# Reshaping a nanobody against a DUF5615 domain protein

The target is a DUF5615 domain-containing protein from Sphingomonadaceae.

Target sequence: MKFLLDVHVSTVISRALVSGGHDVLRAAIDYPTSADSWLLALAVEESRTIITQDSDFADLIFAFSAAPPPALIYLRCDPMDQHEMVMRILEILESDMLNGHIAVLTPSTTRFRPFPPTSNDNG

Starting nanobody, numbered sequentially along the chain: DVQLQESGGGLVQAGGSLRLSCAASGSIDYVWEVGWWRQAPGKEREFVARITRSGTKRLADSVKGRFTISIDSAENTLALQMNRLKPEDTAVYYCFAFNFLTYWGQGTQVTVSS

All structures and binding changes described here were computed by a structure prediction model; nothing was measured in the laboratory.

## Asp for Thr52, Asn for Phe96 and Val for Thr102

The first design put aspartate in place of Thr52 in CDR2, and asparagine in place of Phe96 and valine in place of Thr102 in CDR3. Together they were predicted to strongly destabilize the complex. In the parent sequence, Thr52 lay against target Leu90, Phe96 rested on target Ser19, and Thr102 made only slight contact with Ser19. The model found no reliable placement for the new design. One plausible factor is that aspartate brought negative charge close to target Glu91, but the three replacements cannot be separated.

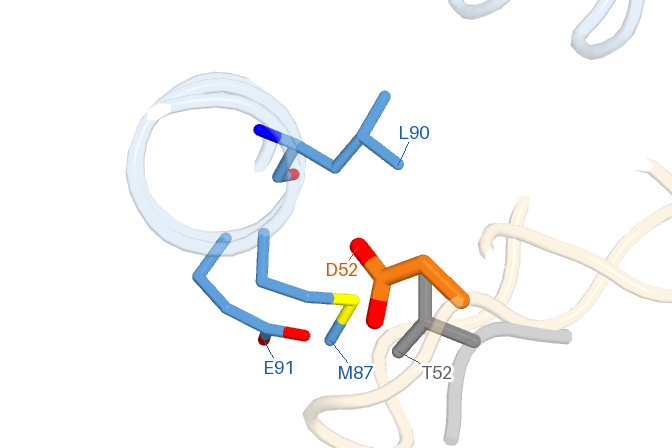
Aspartate in place of Thr52 (new side chain orange, old one gray), laid onto the earlier pose near target Met87, Leu90 and Glu91 (blue). Each close-up shows one of several predicted models, with close polar atoms joined by dashes; a bond that most other predictions lack is treated as absent in the text.

## His for Phe96 and Glu for Phe100

Next, two CDR3 aromatics were exchanged: histidine in place of Phe96 and glutamate in place of Phe100. This design too was predicted to destabilize the complex strongly. Phe100 had packed on target Val12 and His83, while its backbone hydrogen-bonded to target Arg15; Phe96 had covered Ser19. No dependable pose remained to show which contacts survived. Losing two hydrophobic rings at once may have cost too much, though the pair does not reveal which loss mattered more.

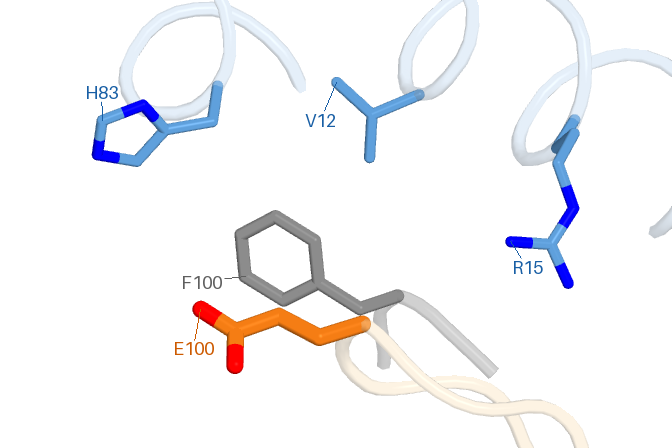
Glutamate in place of Phe100, laid onto the earlier pose beside target Val12, Arg15 and His83.

## Ala for Arg53 and Asn for Phe98

This design carried alanine in place of Arg53 in CDR2 and asparagine in place of Phe98 in CDR3. A strong predicted destabilization followed, and the parent sequence again stayed as it was. Arg53 had packed on target Met87, and Phe98 on target Val12, Arg15 and Ala16. The model could not place the new version with confidence. Asparagine is smaller and more polar than phenylalanine, so it probably suited the hydrophobic part of that surface poorly, but the loss of Arg53 may have contributed.

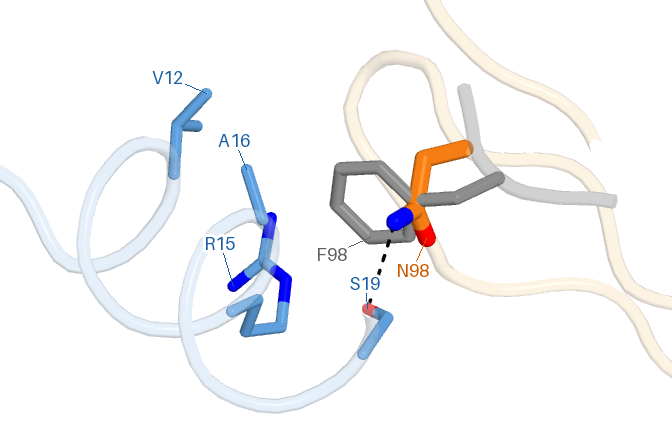
Asparagine in place of Phe98, with target Val12, Arg15, Ala16 and Ser19.

## Leu for Thr52 and Thr for Ser54

CDR2 then received leucine in place of Thr52 and threonine in place of Ser54. The pair was predicted to stabilize the complex, and both replacements were carried forward. Where Thr52 had touched only Leu90, Leu52 packed on target Met87, Leu90 and Glu91. Thr54 kept the hydrogen bond that Ser54 had made to Glu91 and added packing against the same residue. The likely reason is greater hydrophobic coverage with the hydroxyl retained, although the two replacements were not tested apart.

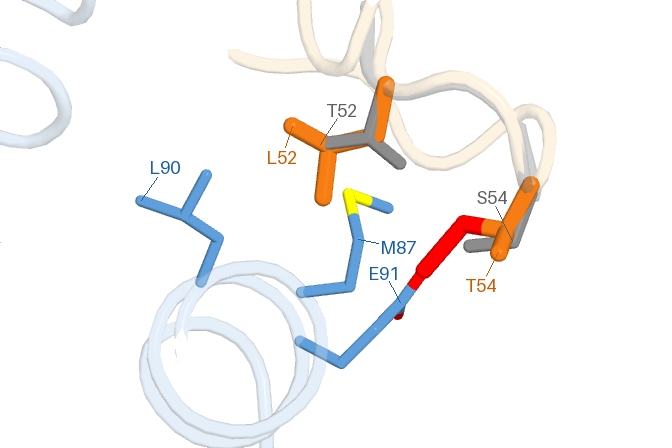
Leucine in place of Thr52 and threonine in place of Ser54, facing target Met87, Leu90 and Glu91.

## Leu for Phe96 and Val for Leu101

Two CDR3 side chains were trimmed in this design, with leucine in place of Phe96 and valine in place of Leu101. It was predicted to destabilize the complex, plainly but less drastically than the earlier failures. Leu96 kept only a faint contact with target Ser19, and Val101 lost the slight touch that Leu101 had made on target Arg15. Binder Glu33 also shifted its packing from Leu90 to Ser19. Smaller side chains probably left this edge less well covered.

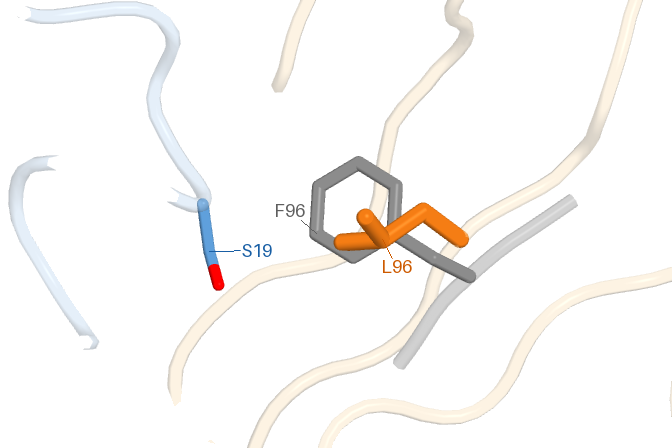
Leucine in place of Phe96, beside target Ser19.

## Ile for Arg53 and Asp for Phe100

Here isoleucine took the place of Arg53 and aspartate the place of Phe100. The complex was predicted to be about as stable as before, so the parent sequence was kept. Ile53 only grazed target Met87. Asp100 gave up the packing on His83 but still met Val12, kept its backbone hydrogen bond to Arg15 and gained a salt bridge with that residue. Opposite charges may have offset the lost aromatic surface, which would fit the even result.

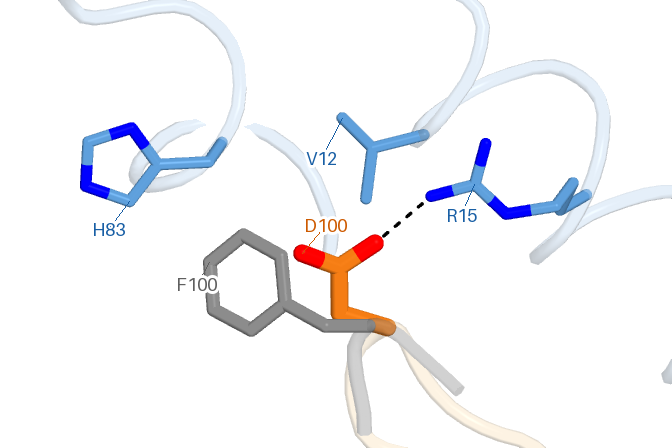
Aspartate in place of Phe100, with target Val12, Arg15 and His83.

## Arg for Leu52 and Lys for Arg53

In CDR2, arginine was placed in place of Leu52 and lysine in place of Arg53. The design was predicted to destabilize the complex strongly. Leu52 had packed on Met87, Leu90 and Glu91, and Arg53 on Met87; no trustworthy pose replaced them. Arginine might have been expected to attract the acidic Glu91, yet any such gain evidently did not rescue the design. Losing leucine's hydrophobic contact is a reasonable suspect, with lysine's share unknown.

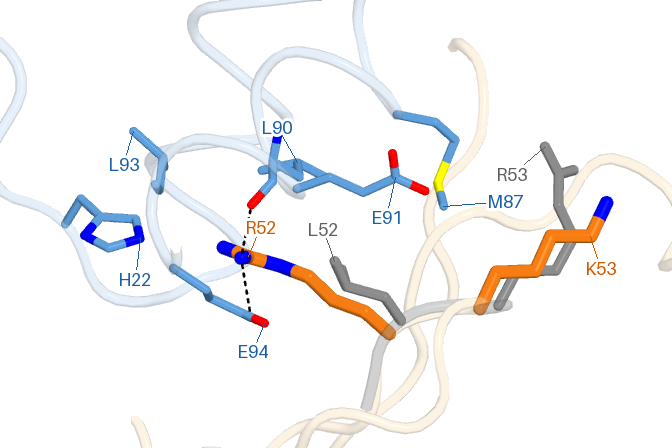
Arginine in place of Leu52 and lysine in place of Arg53, near target His22, Met87, Leu90, Glu91, Leu93 and Glu94.

## Ser for Arg58 and Tyr for Thr102

This design combined serine in place of Arg58, at the end of CDR2, with tyrosine in place of Thr102 in CDR3. Again the prediction was strong destabilization. The side chain of Arg58 had hydrogen-bonded to the backbone of target Gly20 and packed on target His22, whereas Thr102 had made only slight contact with Ser19. The new interface could not be modelled with confidence. Serine is uncharged and much shorter than arginine, so it probably could not take over that role, but the bulk of Tyr102 may also have hurt.

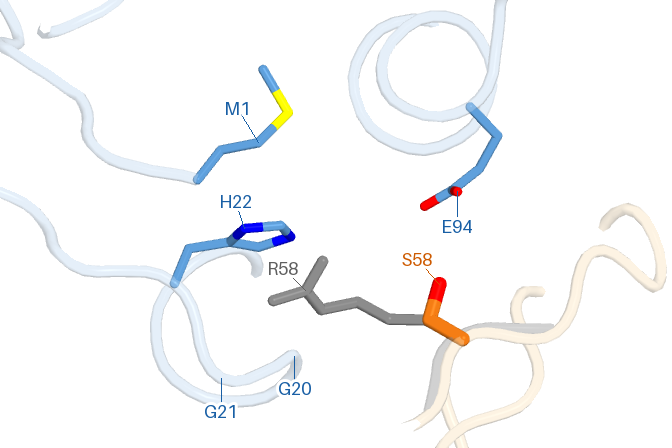
Serine in place of Arg58, laid onto the earlier pose by target Met1, Gly20, Gly21, His22 and Glu94.

## Ile for Thr54

A single replacement came next: isoleucine in place of Thr54. On its own it was predicted to destabilize the complex strongly. Thr54 had both hydrogen-bonded to and packed on target Glu91. Isoleucine is similarly branched but has no hydroxyl, so the missing hydrogen bond is the likeliest cause, even though the model offered no reliable pose to confirm it.

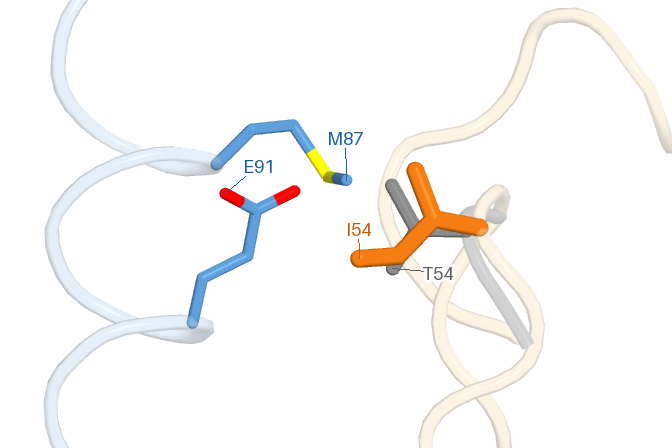
Isoleucine in place of Thr54, facing target Met87 and Glu91.

## Ile for Trp32, Thr for Lys57 and Asp for Phe100

Three replacements were combined: isoleucine in place of Trp32 in CDR1, threonine in place of Lys57 in CDR2, and aspartate in place of Phe100 in CDR3. The complex was predicted to be stabilized, and all three were carried forward. Ile32 kept the packing on target Val86 and Met87 but left Val12. Residue 57 made only marginal contact with Glu94 before and after. Asp100 retained its backbone hydrogen bond to Arg15 without the packing of Phe100, while nearby Leu101 packed on Arg15 and Thr102 hydrogen-bonded to Ser19. Those neighboring gains may have helped, but the contacts do not show which replacement was responsible.

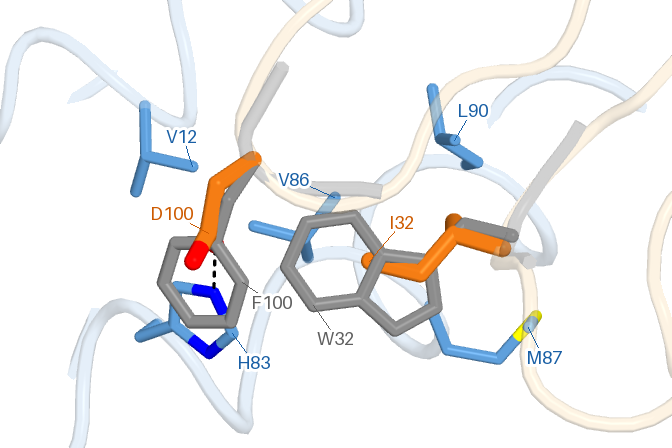
Isoleucine in place of Trp32 and aspartate in place of Phe100, among target Val12, His83, Val86, Met87 and Leu90.

## Met for Glu33

Methionine was then tried alone in place of Glu33 in CDR1. It was predicted to stabilize the complex, and became part of the parent sequence. Glu33 had only skimmed target Ala16, Ser19, Gly20 and Leu90; Met33 packed firmly on all four. An uncharged, flexible side chain probably suits this largely nonpolar spot better than a carboxylate does, and here the gain belongs to one replacement.

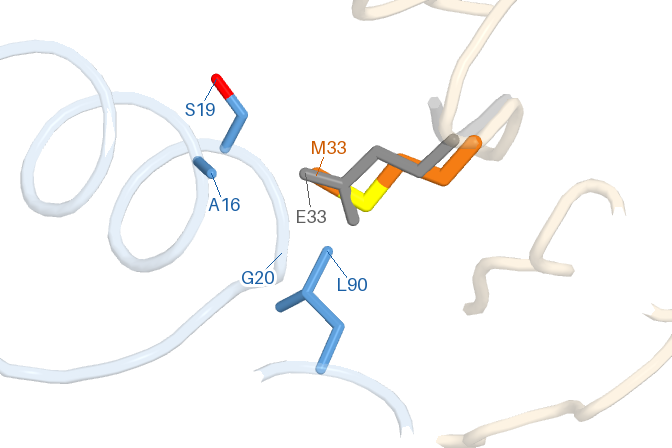
Methionine in place of Glu33, against target Ala16, Ser19, Gly20 and Leu90.

## Pro for Leu101

Another single replacement put proline in place of Leu101 in CDR3. Predicted stability hardly changed, and the parent sequence was retained. Leu101 had packed on target Arg15, and Pro101 made no lasting contact with the target. Next to it, Asp100 exchanged its backbone hydrogen bond to Arg15 for a salt bridge with the same residue. That exchange may have balanced the lost packing.

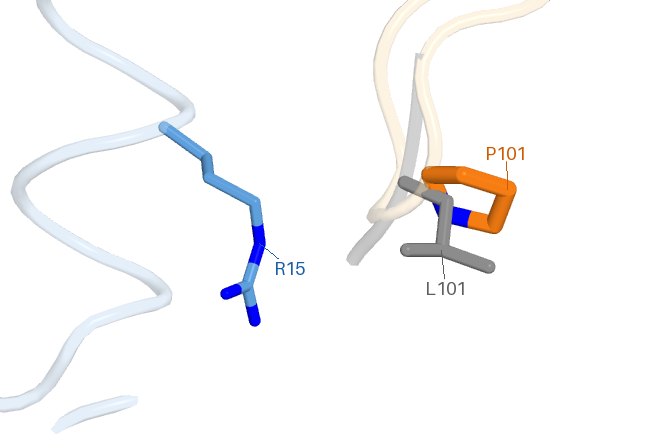
Proline in place of Leu101, near target Arg15.

## Arg for Leu52, Ile for Phe98 and Glu for Asp100

This design brought arginine in place of Leu52, isoleucine in place of Phe98 and glutamate in place of Asp100. It was predicted to destabilize the complex strongly. Leu52 had covered Met87, Leu90 and Glu91; Phe98 had packed on Arg15 and Ala16; Asp100 had touched Val12 and held Arg15 through its backbone. No confident arrangement emerged. Arginine at 52 had now failed in two combinations, consistent with a need for a hydrophobic side chain there, but the other two replacements prevent a firm assignment.

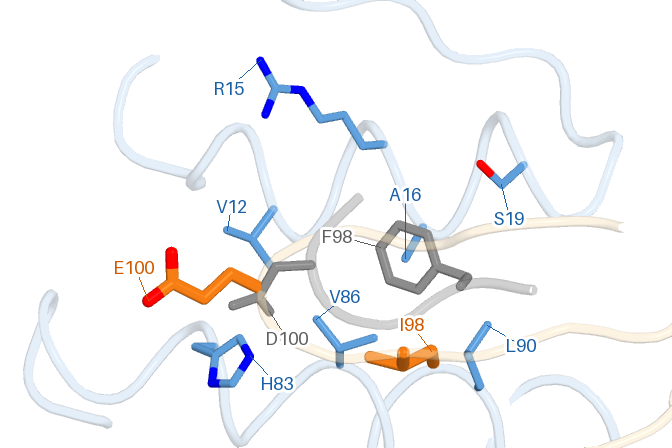
Isoleucine in place of Phe98 and glutamate in place of Asp100, near target Val12, Arg15, Ala16, Ser19, His83, Val86 and Leu90.

## Asn for Met33 and Glu for Asp100

Asparagine in place of Met33 was paired with glutamate in place of Asp100. The result was a strong predicted destabilization. Asn33 kept only light contact with Ala16, Ser19 and Leu90 and lost Gly20, while Glu100 preserved the contacts of Asp100. Thr102 also lost its hydrogen bond to Ser19, though Phe98 gained packing there. The contacts point toward the shorter, more polar Asn33 as the weaker element, without excluding a cost from Glu100.

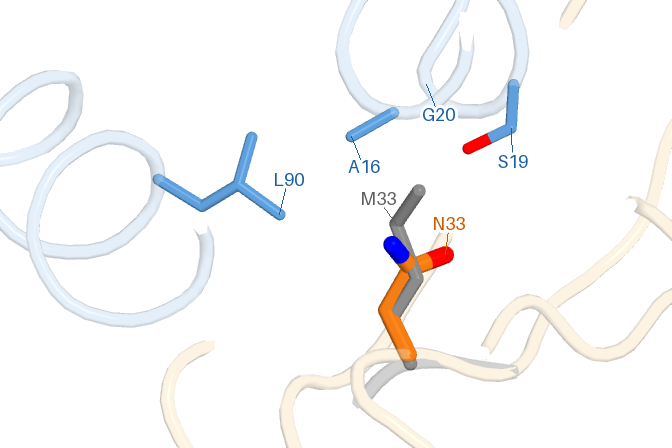
Asparagine in place of Met33, with target Ala16, Ser19, Gly20 and Leu90.

## Arg for Ile32 and Leu for Thr102

Arginine in place of Ile32 was joined by leucine in place of Thr102. This design was predicted to destabilize the complex, by a clear but not extreme margin. Arg32 kept the packing on Val86 and Met87, and its side chain gained a hydrogen bond to the backbone of target His83. Leu102 packed on Ser19 but, lacking a hydroxyl, lost the hydrogen bond, and Leu101 no longer packed on Arg15. The losses in CDR3 may have outweighed the gain in CDR1.

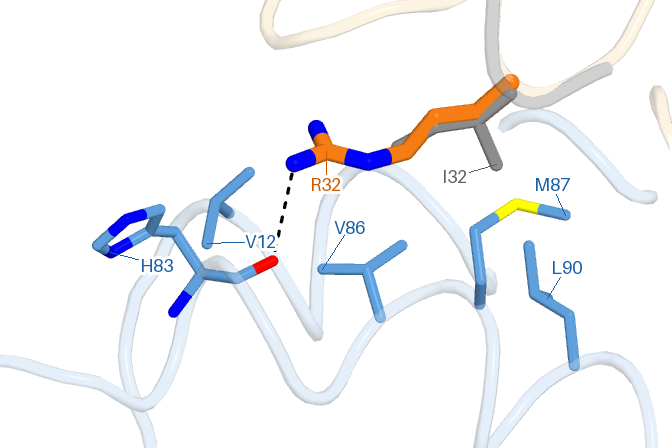
Arginine in place of Ile32, among target Val12, His83, Val86, Met87 and Leu90.

## Tyr for Asp100 and Tyr for Thr102

Two tyrosines entered CDR3, one in place of Asp100 and one in place of Thr102. The pair was predicted to destabilize the complex, again clearly rather than severely. Yet the new side chains made more contacts of their own: Tyr100 packed on Val12 and His83 and hydrogen-bonded to the backbone of His83, and Tyr102 packed on Arg15 and Ser19 and hydrogen-bonded to the backbone of Arg15. Elsewhere, Met33 lost its packing on Ala16 and Gly20, and Leu101 lost Arg15. The bulky rings may have disturbed these neighbors.

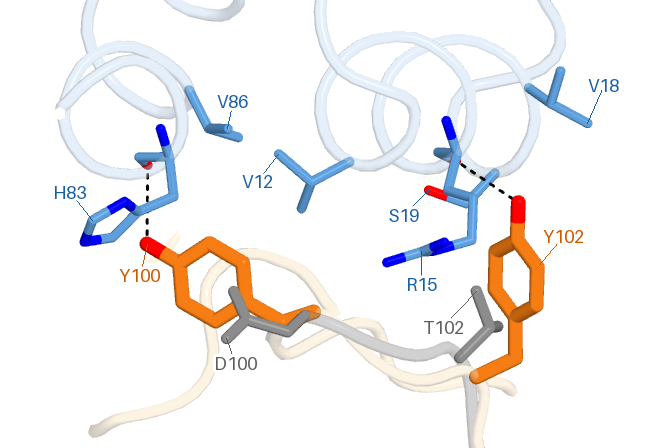
Tyrosine in place of Asp100 and of Thr102, near target Val12, Arg15, Val18, Ser19, His83 and Val86.

## The final design

The best design was therefore the one completed by methionine at position 33. It also carried Ile32, Leu52, Thr54, Thr57 and Asp100, and its complex was predicted to be far more stable than the starting one.

Final nanobody sequence: DVQLQESGGGLVQAGGSLRLSCAASGSIDYVIMVGWWRQAPGKEREFVARILRTGTTRLADSVKGRFTISIDSAENTLALQMNRLKPEDTAVYYCFAFNDLTYWGQGTQVTVSS

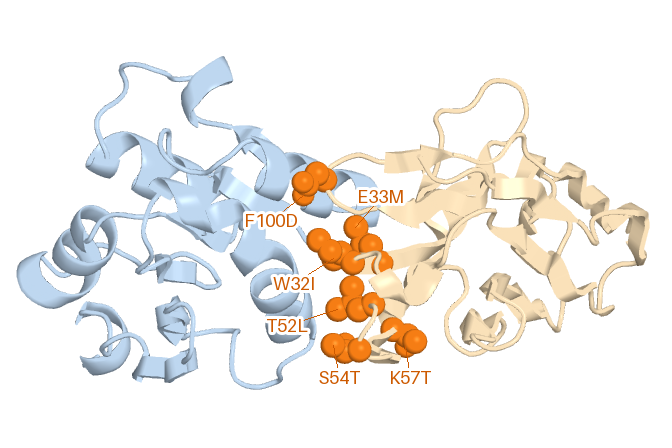
The whole final complex, with the target in pale blue, the binder in pale orange and the side chains that differ from the start as orange spheres.

## What this target wants from a binder

The predictions favor a binder that covers the target's nonpolar helix surface while satisfying the polar and charged residues around it. Position 33 gave the clearest lesson: methionine over Ala16, Ser19, Gly20 and Leu90 outperformed glutamate, and asparagine fared badly in company. Position 54 needs a hydroxyl for Glu91, since isoleucine alone was strongly unfavorable.

Leucine looks well suited to position 52, against Met87 and Leu90; aspartate and arginine there appeared only in failing combinations. At 32, isoleucine was accepted in an improved design. Phenylalanine is the safest choice at 96 and 98, where every substitute tried belonged to a worse design, though never alone. Arginine at 58 is worth keeping: in the final model it forms a salt bridge with Glu94, as does the untested Arg50.

Near Arg15, aspartate at 100 worked in the best design, whereas glutamate and tyrosine came only with losses. Threonine at 102 seems preferable to valine, leucine or tyrosine, again with the doubt that comes from paired replacements. Position 101 is more forgiving, since proline was nearly neutral. In general, the predictions advise against putting charge where Leu52 or Met33 packs, removing the hydroxyl that meets Glu91, or judging a replacement by its new contacts alone, because neighboring contacts can be lost in exchange.